# Mutating a nanobody against Brachybacterium PilT

The starting design was a 118-residue nanobody for which modelling found no reliable placement on its target, the twitching motility protein PilT from Brachybacterium. All structures and binding effects described here were predicted by computation, and none was measured.

Target sequence, possibly a single domain of the protein: MELLVDTHVLIWGMAQPDRLSTAAADAFPDSDVAVLVSAASAWELATKVRIGKLPGGESLVLDYARNLERWLARELPVSSADALLAGTLSWTHRDPFDRMLAAQALRRGCALVSSDRVFDQVGGVHRIW

Starting nanobody: EVKLVESGGGLVQPGGSLRLSCAASGFTVSRANMGWYRQTPGKQRDLVADITTSGSTWYGDSVKGRFTISRDNTKNTVYLQMNSLKPEDTAVYYCAAARRPFSLTLYWGQGTQVTVSS

Predicted starting complex, target first:
């Protein structure tokens, strides 16, 4: 089973792991699951740090690869097919990072771990929270 | 059933060496993040060293350069080579495995005592 996490869940895992473990118990069952983190989430994280929307987050960007290994997560690269679907989805939501996550979840057939109900508007996306 | 069994602890003089072993069953050590922790009475368990699934290692400042973590996938075993031992290294040493994302659950061995005394 493969789970794609949104950027907010990634930030919780990086900055507040104890709180994530409490909030994520039902989303990350004890079975062997593969956790995927989109390269789009790396871009969103780095952007939030640059524009001052994630205070103290500079080390998260610098240590990104080590943190993914520590969390037993694998990076999901962004392909042109992912990007074309993200750009053309019949969805009024404009956030390009969210559109990329939805597109990747659809194309890979994985569930999306997110507390954001906006993803329920996209047919075929299976949101877990 | 996940099981971790530590061995190799004992009494050693300052400046000596010990090699701890952690034999794992119920999972493959190369598919987990493996670590060594130590605990002295009245304190929390402190991470001493770990090794990720990719083989990347980390060491606490007090042991860097003296301790080496490694794994042998054919024996499904993780090792801690401890050199230049000091009295402050005296502790119960525990092997731990993180098999879930974000280290949500750690599996622990029973611990092995290391005592550094003249």
């Amino acid at each position: 089973m493969e789970l794609l996490v949104d950027t907010h869940v990634l930030i919780w895992g990086m900055a507040q792991p104890d709180r994530l473990s409490t909030a994520a118990a039902d989303a990350f069952p004890d079975s062997d699951v593969a956790v995927l983190v989109s390269a789009a989430s790396a871009w969103e994280l780095a952007t939030k740090v640059r524009i001052g929307k994630l205070p103290g987050g500079e080390s998260l960007v610098l240590d990104y690869a080590r943190n993914l290994e520590r969390w037993l997560a694998r990076e999901l690269p962004v392909s042109s097919a992912d990007a074309l679907l993200a750009g053309t989805l019949s969805w009024t939501h404009r956030d390009p990072f969210d559109r990329m996550l939805a597109a990747q979840a659809l194309r890979r057939g994985c569930a999306l771990v997110s507390s954001d109900r906006v993803f329920d508007q996209v047919g075929g996306v299976h949101r877990i929270w | 059933e996940v099981k971790l069994v530590e061995s190799g602890g004992g009494l050693v003089q300052p400046g000596g060496s010990l090699r701890l072993s952690c034999a794992a069953s119920g999972f493959t050590v190369s598919r987990a993040n493996m670590g060594w922790y130590r605990q002295t009475p009245g304190k929390q368990r402190d991470l001493v060293a770990d090794i990720t699934t990719s083989g990347s290692t980390w060491y606490g400042d007090s042991v860097k350069g003296r301790f080496t973590i490694s794994r042998d996938n054919t024996k499904n075993t993780v090792y801690l080579q401890m050199n230049s031992l000091k009295p402050e290294d005296t502790a119960v040493y525990y092997c731990a495995a993180a098999r879930r994302p974000f280290s949500l659950t750690l599996y622990w061995g029973q611990g092995t005592q290391v005592t550094v005394s003249s």

Residues are numbered sequentially along each chain, without an antibody numbering scheme. Every mutation was made in the binder, and each trial was compared with the parent sequence, meaning the best design up to that point.

## Trial 1: T52Y

Binder T52, in CDR2, had no assignable contacts in the starting design. T52Y was expected to improve binding greatly and was carried forward.

The nanobody now took up a defined position, with Y52 lying against target R66, E69 and R70 and hydrogen bonding to R66. Tyrosine probably suited this helix because its ring could cover the aliphatic stems of charged side chains while its hydroxyl met a polar tip.

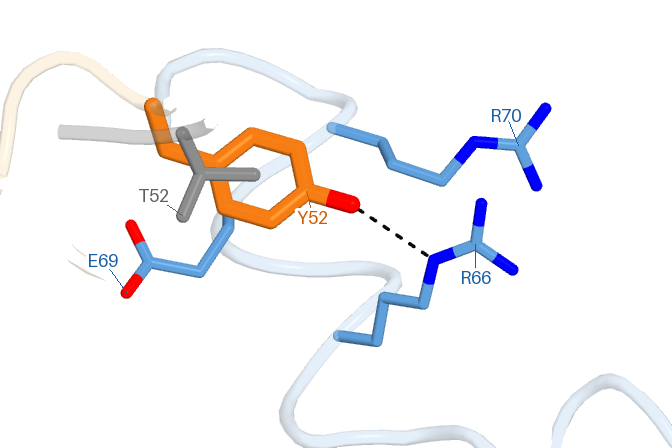
T52Y is shown with the old side chain in gray, the new one in orange, and target R66, E69 and R70 in blue. Each close-up shows one of several predicted models, with close polar atoms joined by dashes; the text counts only contacts that most of the models share.

## Trial 2: N33L/Y52S/P101T

In CDR1, N33 hydrogen bonded to the backbone of target E69 and R70 and touched L72. Y52 covered target R66, E69 and R70, while P101 in CDR3 rested on target F28, V35 and L72. N33L/Y52S/P101T yielded a binder predicted to grip far less firmly than the parent sequence, and it was discarded.

No dependable binding position remained. Removing the tyrosine ring was a plausible cause, although either accompanying mutation could have contributed.

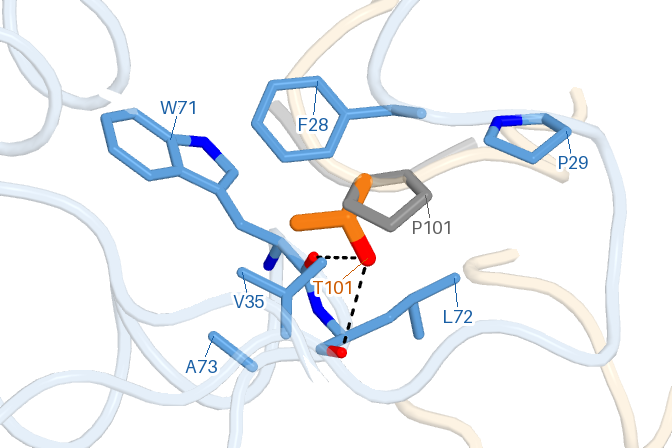
P101T is shown near target F28, V35, W71 and L72.

## Trial 3: R31Q/N33V/L104N

In CDR1, R31 grazed target D32, and N33 bonded to the backbone of target E69 and R70. L104 in CDR3 lay against target P17. The R31Q/N33V/L104N variant was predicted to bind more avidly than the parent sequence, which it replaced.

V33 packed against target R70 and L72, and binder F102 gained contact with target G13. Q31 only brushed target L72, as N104 did P17 and W71. A compact hydrophobic residue may have suited position 33, but the three contributions could not be separated.

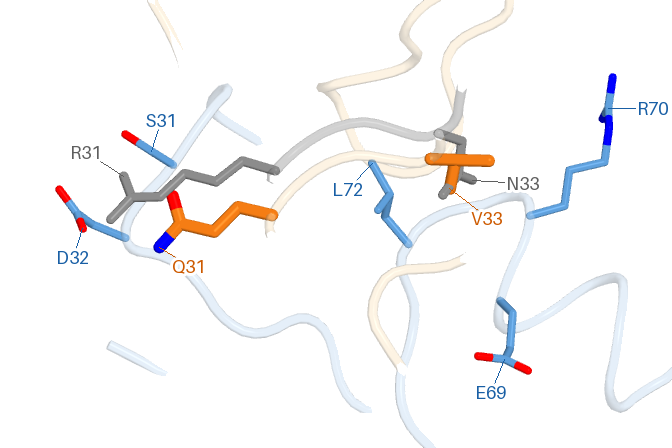
N33V and R31Q are shown with target D32, E69, R70 and L72.

## Trial 4: F102Y

F102 in CDR3 sat among target V5, G13, F28, V35 and W71, with a hydrogen bond between its backbone and that of W71. With F102Y introduced, the predicted affinity fell, so phenylalanine was retained.

Y102 kept these contacts except for V5. Binder R99 lost its salt bridge to target D30, and binder R100 shifted a hydrogen bond from the backbone of target F28 to that of P29. The added hydroxyl probably fitted poorly in this nonpolar pocket and disturbed the loop.

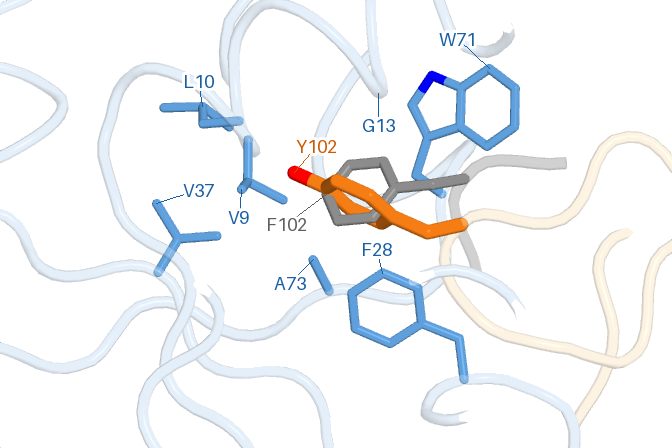
F102Y is shown among target L10, G13, F28 and W71.

## Trial 5: S54I

S54 in CDR2 hydrogen bonded to target E69. Versus the parent sequence, the S54I variant was predicted to be much the weaker binder and was dropped.

The nanobody could no longer be placed with confidence. An isoleucine side chain cannot hydrogen bond to a carboxylate, and its bulk may also have crowded the site.

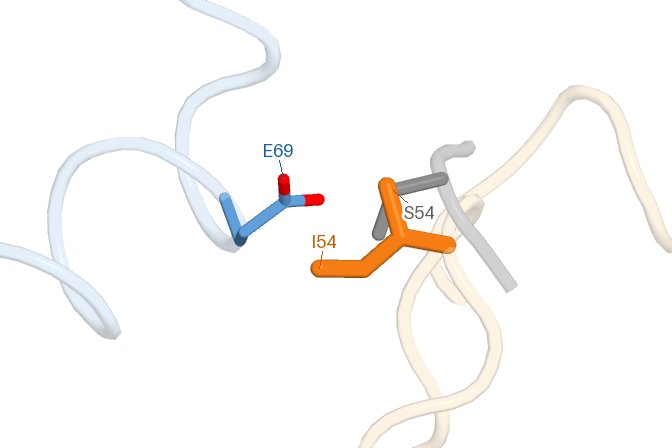
S54I is shown beside target E69.

## Trial 6: Y107F

Y107 in CDR3 made only glancing contact with target D30. Y107F seemed to leave the computed affinity intact, and the parent sequence was kept.

F107 had no persistent contact with the target, suggesting that this position was peripheral and its hydroxyl contributed little.

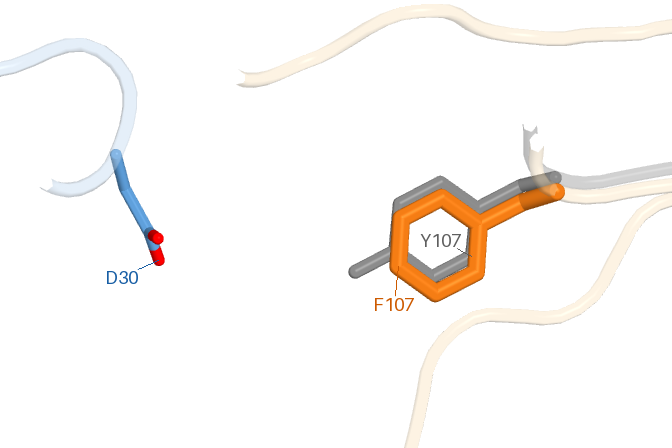
Y107F is shown with target D30.

## Trial 7: W58M/F102L/N104G

W58 in CDR2 leaned on target R66, F102 occupied the pocket around target F28 and W71, and N104 skimmed target P17 and W71. W58M/F102L/N104G was expected to weaken binding severely and was rejected.

Modelling gave no settled complex. Losing two aromatic side chains may have stripped away packing, and glycine may have loosened CDR3, but no single mutation could be blamed.

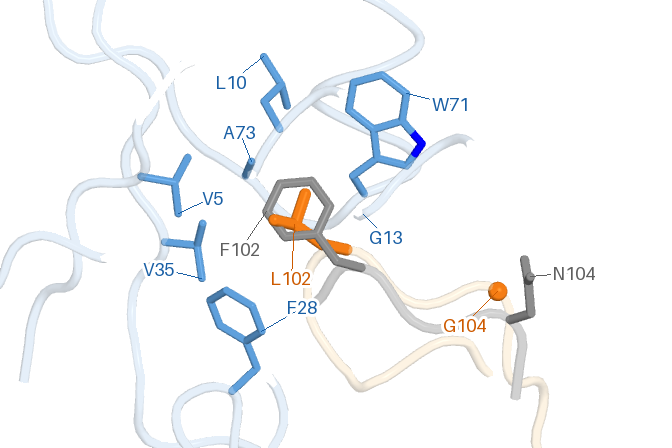
F102L and N104G are shown with target G13, F28, V35 and W71.

## Trial 8: F102I

The ring of F102 lay among target V5, G13, F28, V35 and W71. F102I yielded a binder modelled to grip less firmly than the parent sequence, and it was set aside.

I102 preserved the backbone hydrogen bond and the packing against F28, V35 and W71, but did not reach V5 or G13. Binder N104 gained firmer contact with target P17. Hydrophobicity alone was apparently insufficient, with a branched chain filling the pocket less well than a flat ring.

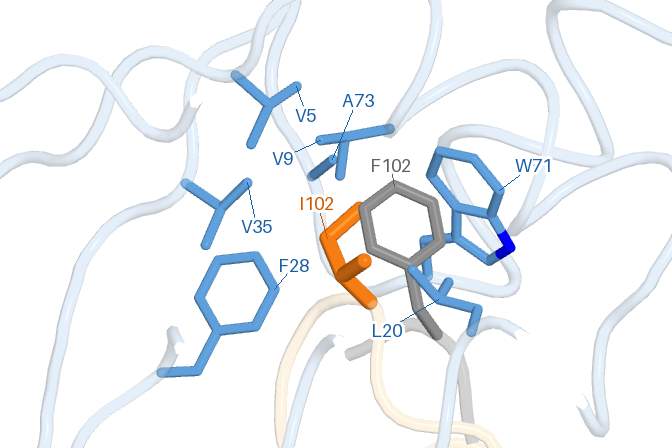
F102I is shown among target V5, F28, V35 and W71.

## Trial 9: Y52Q/S54H/S56T

Y52 lay across target R66, E69 and R70, while its CDR2 neighbors S54 and S56 both hydrogen bonded to E69. The Y52Q/S54H/S56T variant was predicted to bind far less avidly than the parent sequence and was not kept.

Its position on the target was uncertain. Removing the ring while enlarging both serines probably spoiled the fit to the helix, though the individual effects were unresolved.

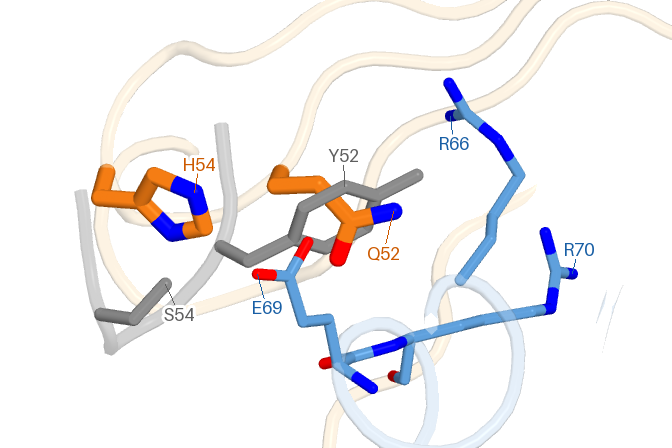
Y52Q and S54H are shown with target R66, E69 and R70.

## Trial 10: F102V

F102 filled the hollow lined by target V5, G13, F28, V35 and W71. With F102V introduced, the predicted affinity fell sharply, and the parent sequence stood.

No reliable placement survived. Valine is smaller than isoleucine and fared worse, consistent with a pocket that needed enough nonpolar volume to anchor CDR3.

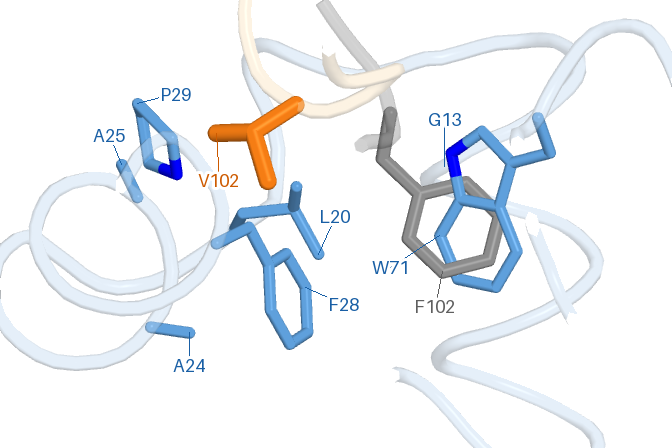
F102V is shown near target G13, L20, F28 and W71.

## Trial 11: V33G

Binder V33 rested against target R70 and L72. Versus the parent sequence, the V33G variant was predicted to be by far the weaker binder, so valine stayed.

G33 retained only a faint contact with L72. Deleting the side chain probably left a gap in the interface and may also have made CDR1 more flexible.

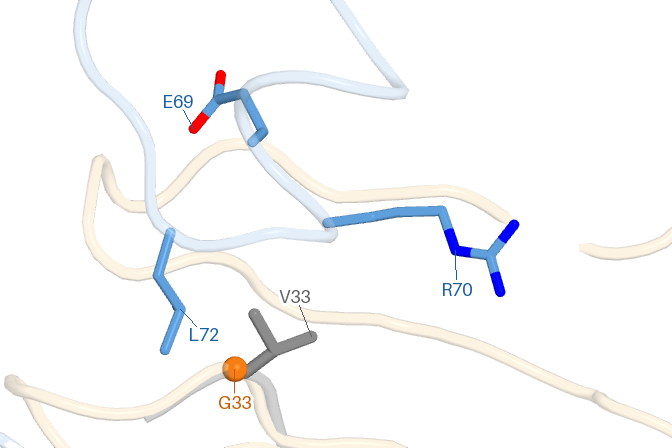
V33G is shown beside target E69, R70 and L72.

## Trial 12: A98R

A98, near the start of CDR3, scarcely reached target L72. A98R was expected to improve binding and became part of the parent sequence.

R98 extended along target W71 and L72 and hydrogen bonded to the backbone of target R70, while binder N104 settled against target P17. The new arginine lay close to the positive charge of R70, but its packing and hydrogen bond apparently outweighed any repulsion.

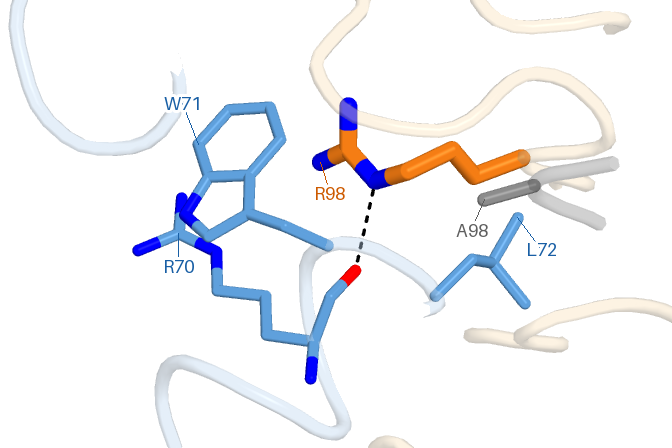
A98R is shown with target R70, W71 and L72.

## Trial 13: S56N

Binder S56 hydrogen bonded to target E69. The S56N variant was predicted to bind about as well as the parent sequence and was not adopted.

N56 also bonded to E69, suggesting that either small polar side chain could serve as the donor.

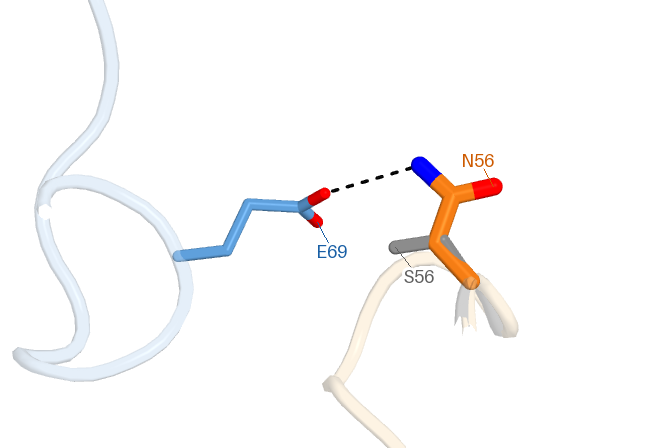
S56N is shown beside target E69.

## Trial 14: Y52L/P101Q/N104S

Y52 covered target R66, E69 and R70, P101 met target F28, V35 and L72, and N104 touched target P17. With Y52L/P101Q/N104S introduced, the computed affinity fell steeply, and the variant was discarded.

L52 kept its packing partners but lost the hydrogen bond to R66. Q101 bonded to the backbone of target V33 and V35 but left F28, and S104 only grazed target P17 and W71. Binder D50 gained salt bridges to target R66 and R70, while target E69 lost its bond to binder S56 and gained one to the backbone of S54. The new polar contacts apparently could not repay what was lost, although the cost could not be assigned to one mutation.

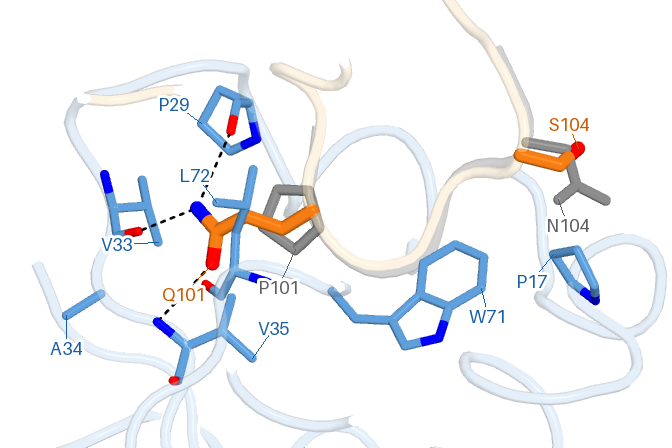
P101Q and N104S are shown with target P17, V33, V35, W71 and L72.

## Trial 15: Q31V/F102M/N104F

Q31 brushed target L72, F102 contacted target G13, F28, V35 and W71, and N104 rested on target P17. Q31V/F102M/N104F seemed to diminish the predicted affinity greatly and was not carried forward.

V31 remained marginal. M102 kept the backbone hydrogen bond but exchanged target V35 for L10, and F104 spread over target G13, P17, L20 and W71. Binder P101 lost contact with target F28. CDR3 may have seated less well, but the contacts alone did not explain so large a loss.

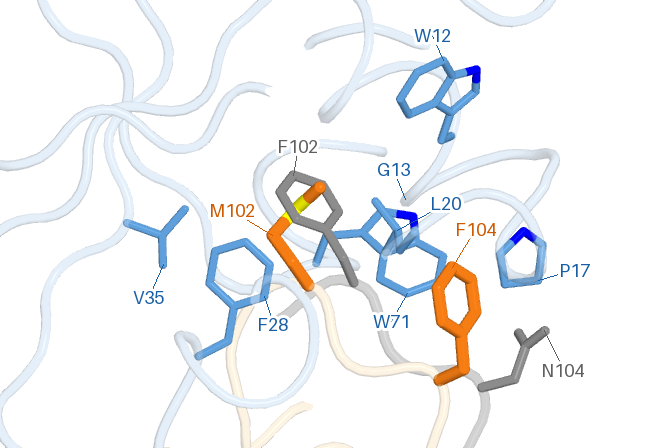
F102M and N104F are shown with target G13, P17, L20, F28 and W71.

## Trial 16: R98Y

Binder R98 lay along target W71 and L72 and bonded to the backbone of R70. Versus the parent sequence, the R98Y variant was predicted to be a much weaker binder, so arginine remained.

Y98 packed only against R70 and made no hydrogen bond to it. A rigid ring probably could not follow the path taken by the long, flexible arginine.

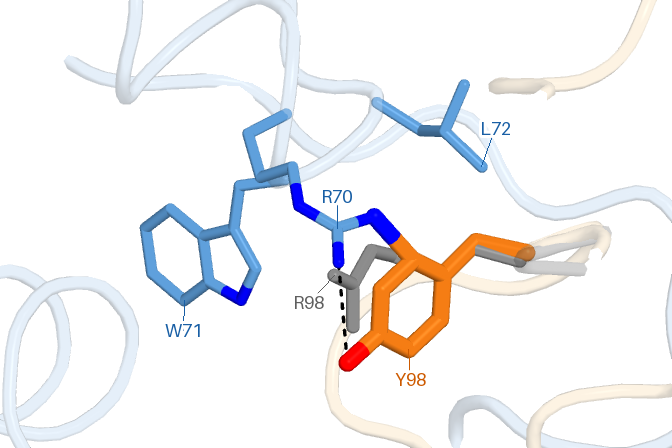
R98Y is shown with target R70, W71 and L72.

## Trial 17: Y52K

Binder Y52 hydrogen bonded to target R66 and lay against R66, E69 and R70. Y52K was expected to weaken binding greatly and was rejected.

K52 still touched E69 and R70 but lost R66. Elsewhere, binder F102 gained contact with target A73, and binder Y107 bonded to target D30. Lysine lacked the broad ring and brought a positive charge near two arginines, either of which could have outweighed those gains.

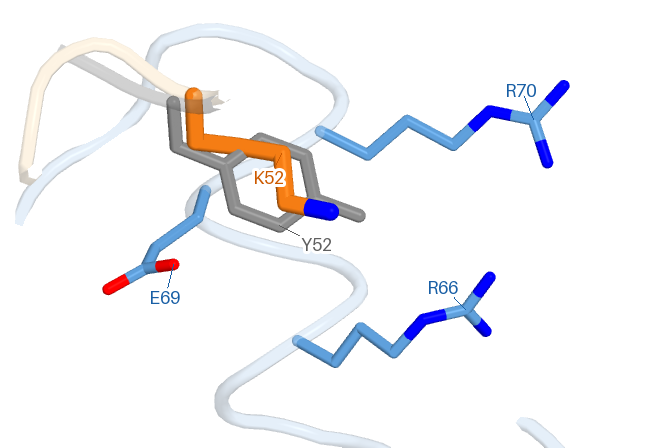
Y52K is shown with target R66, E69 and R70.

## Trial 18: W58Y

Binder W58 rested against target R66. W58Y yielded a binder predicted to grip about as firmly as the parent sequence, which was retained.

Y58 made the same contact, suggesting that either aromatic ring offered the arginine an adequate surface.

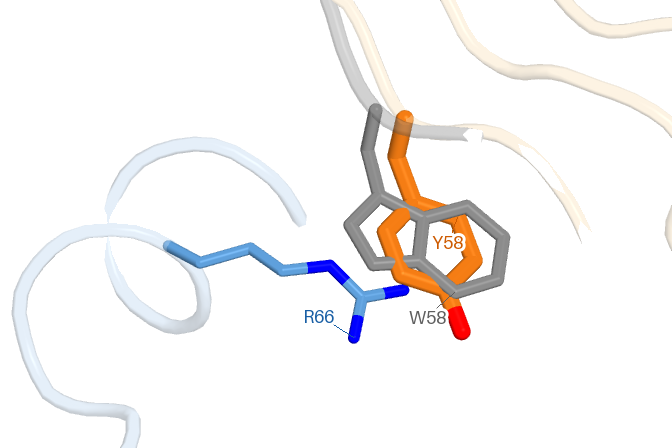
W58Y is shown beside target R66.

## The final design and what the target favored

The best design came from trial 12 and carried R31Q/N33V/T52Y/A98R/L104N. It had a confidently modelled interface and was predicted to bind far better than the starting nanobody.

Final sequence: EVKLVESGGGLVQPGGSLRLSCAASGFTVSQAVMGWYRQTPGKQRDLVADIYTSGSTWYGDSVKGRFTISRDNTKNTVYLQMNSLKPEDTAVYYCAARRRPFSNTLYWGQGTQVTVSS

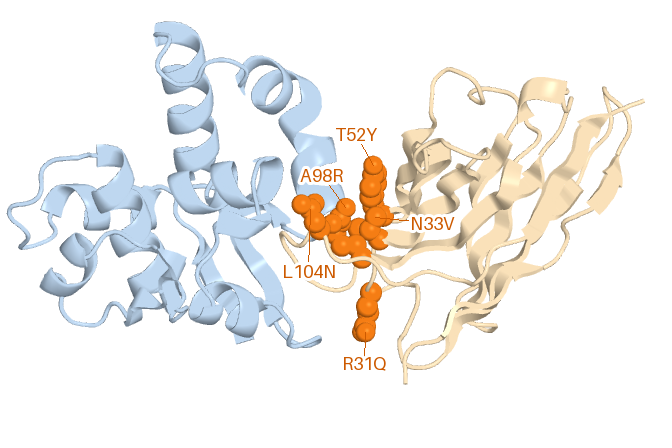
The whole final complex is shown with the target in pale blue, the binder in pale orange, and side chains that differ from the start as orange spheres.

The predictions favored a binder that engaged two neighboring surfaces. On the charged helix bearing target R66, E69 and R70, they favored tyrosine at binder position 52, small hydrogen bond donors facing E69 (serine at 54, serine or asparagine at 56), and tryptophan or tyrosine at 58. Around target R70 and L72, they favored a compact valine at binder position 33 and an arginine at 98 that could reach the target backbone.

On the hydrophobic surface around target F28, V35 and W71, the predictions favored phenylalanine at binder position 102, with P101 packed beside it, although that proline was never changed alone. Binder R100 and N104 added contacts with target P29 and P17 respectively, while binder positions 31 and 107 stayed at the margin.

The predictions argued against shrinking or hydroxylating the side chain at binder position 102, and against glycine at 33, lysine at 52, isoleucine at 54 or tyrosine at 98. New contacts elsewhere did not make up for disturbing the aromatic anchors at 52 and 102.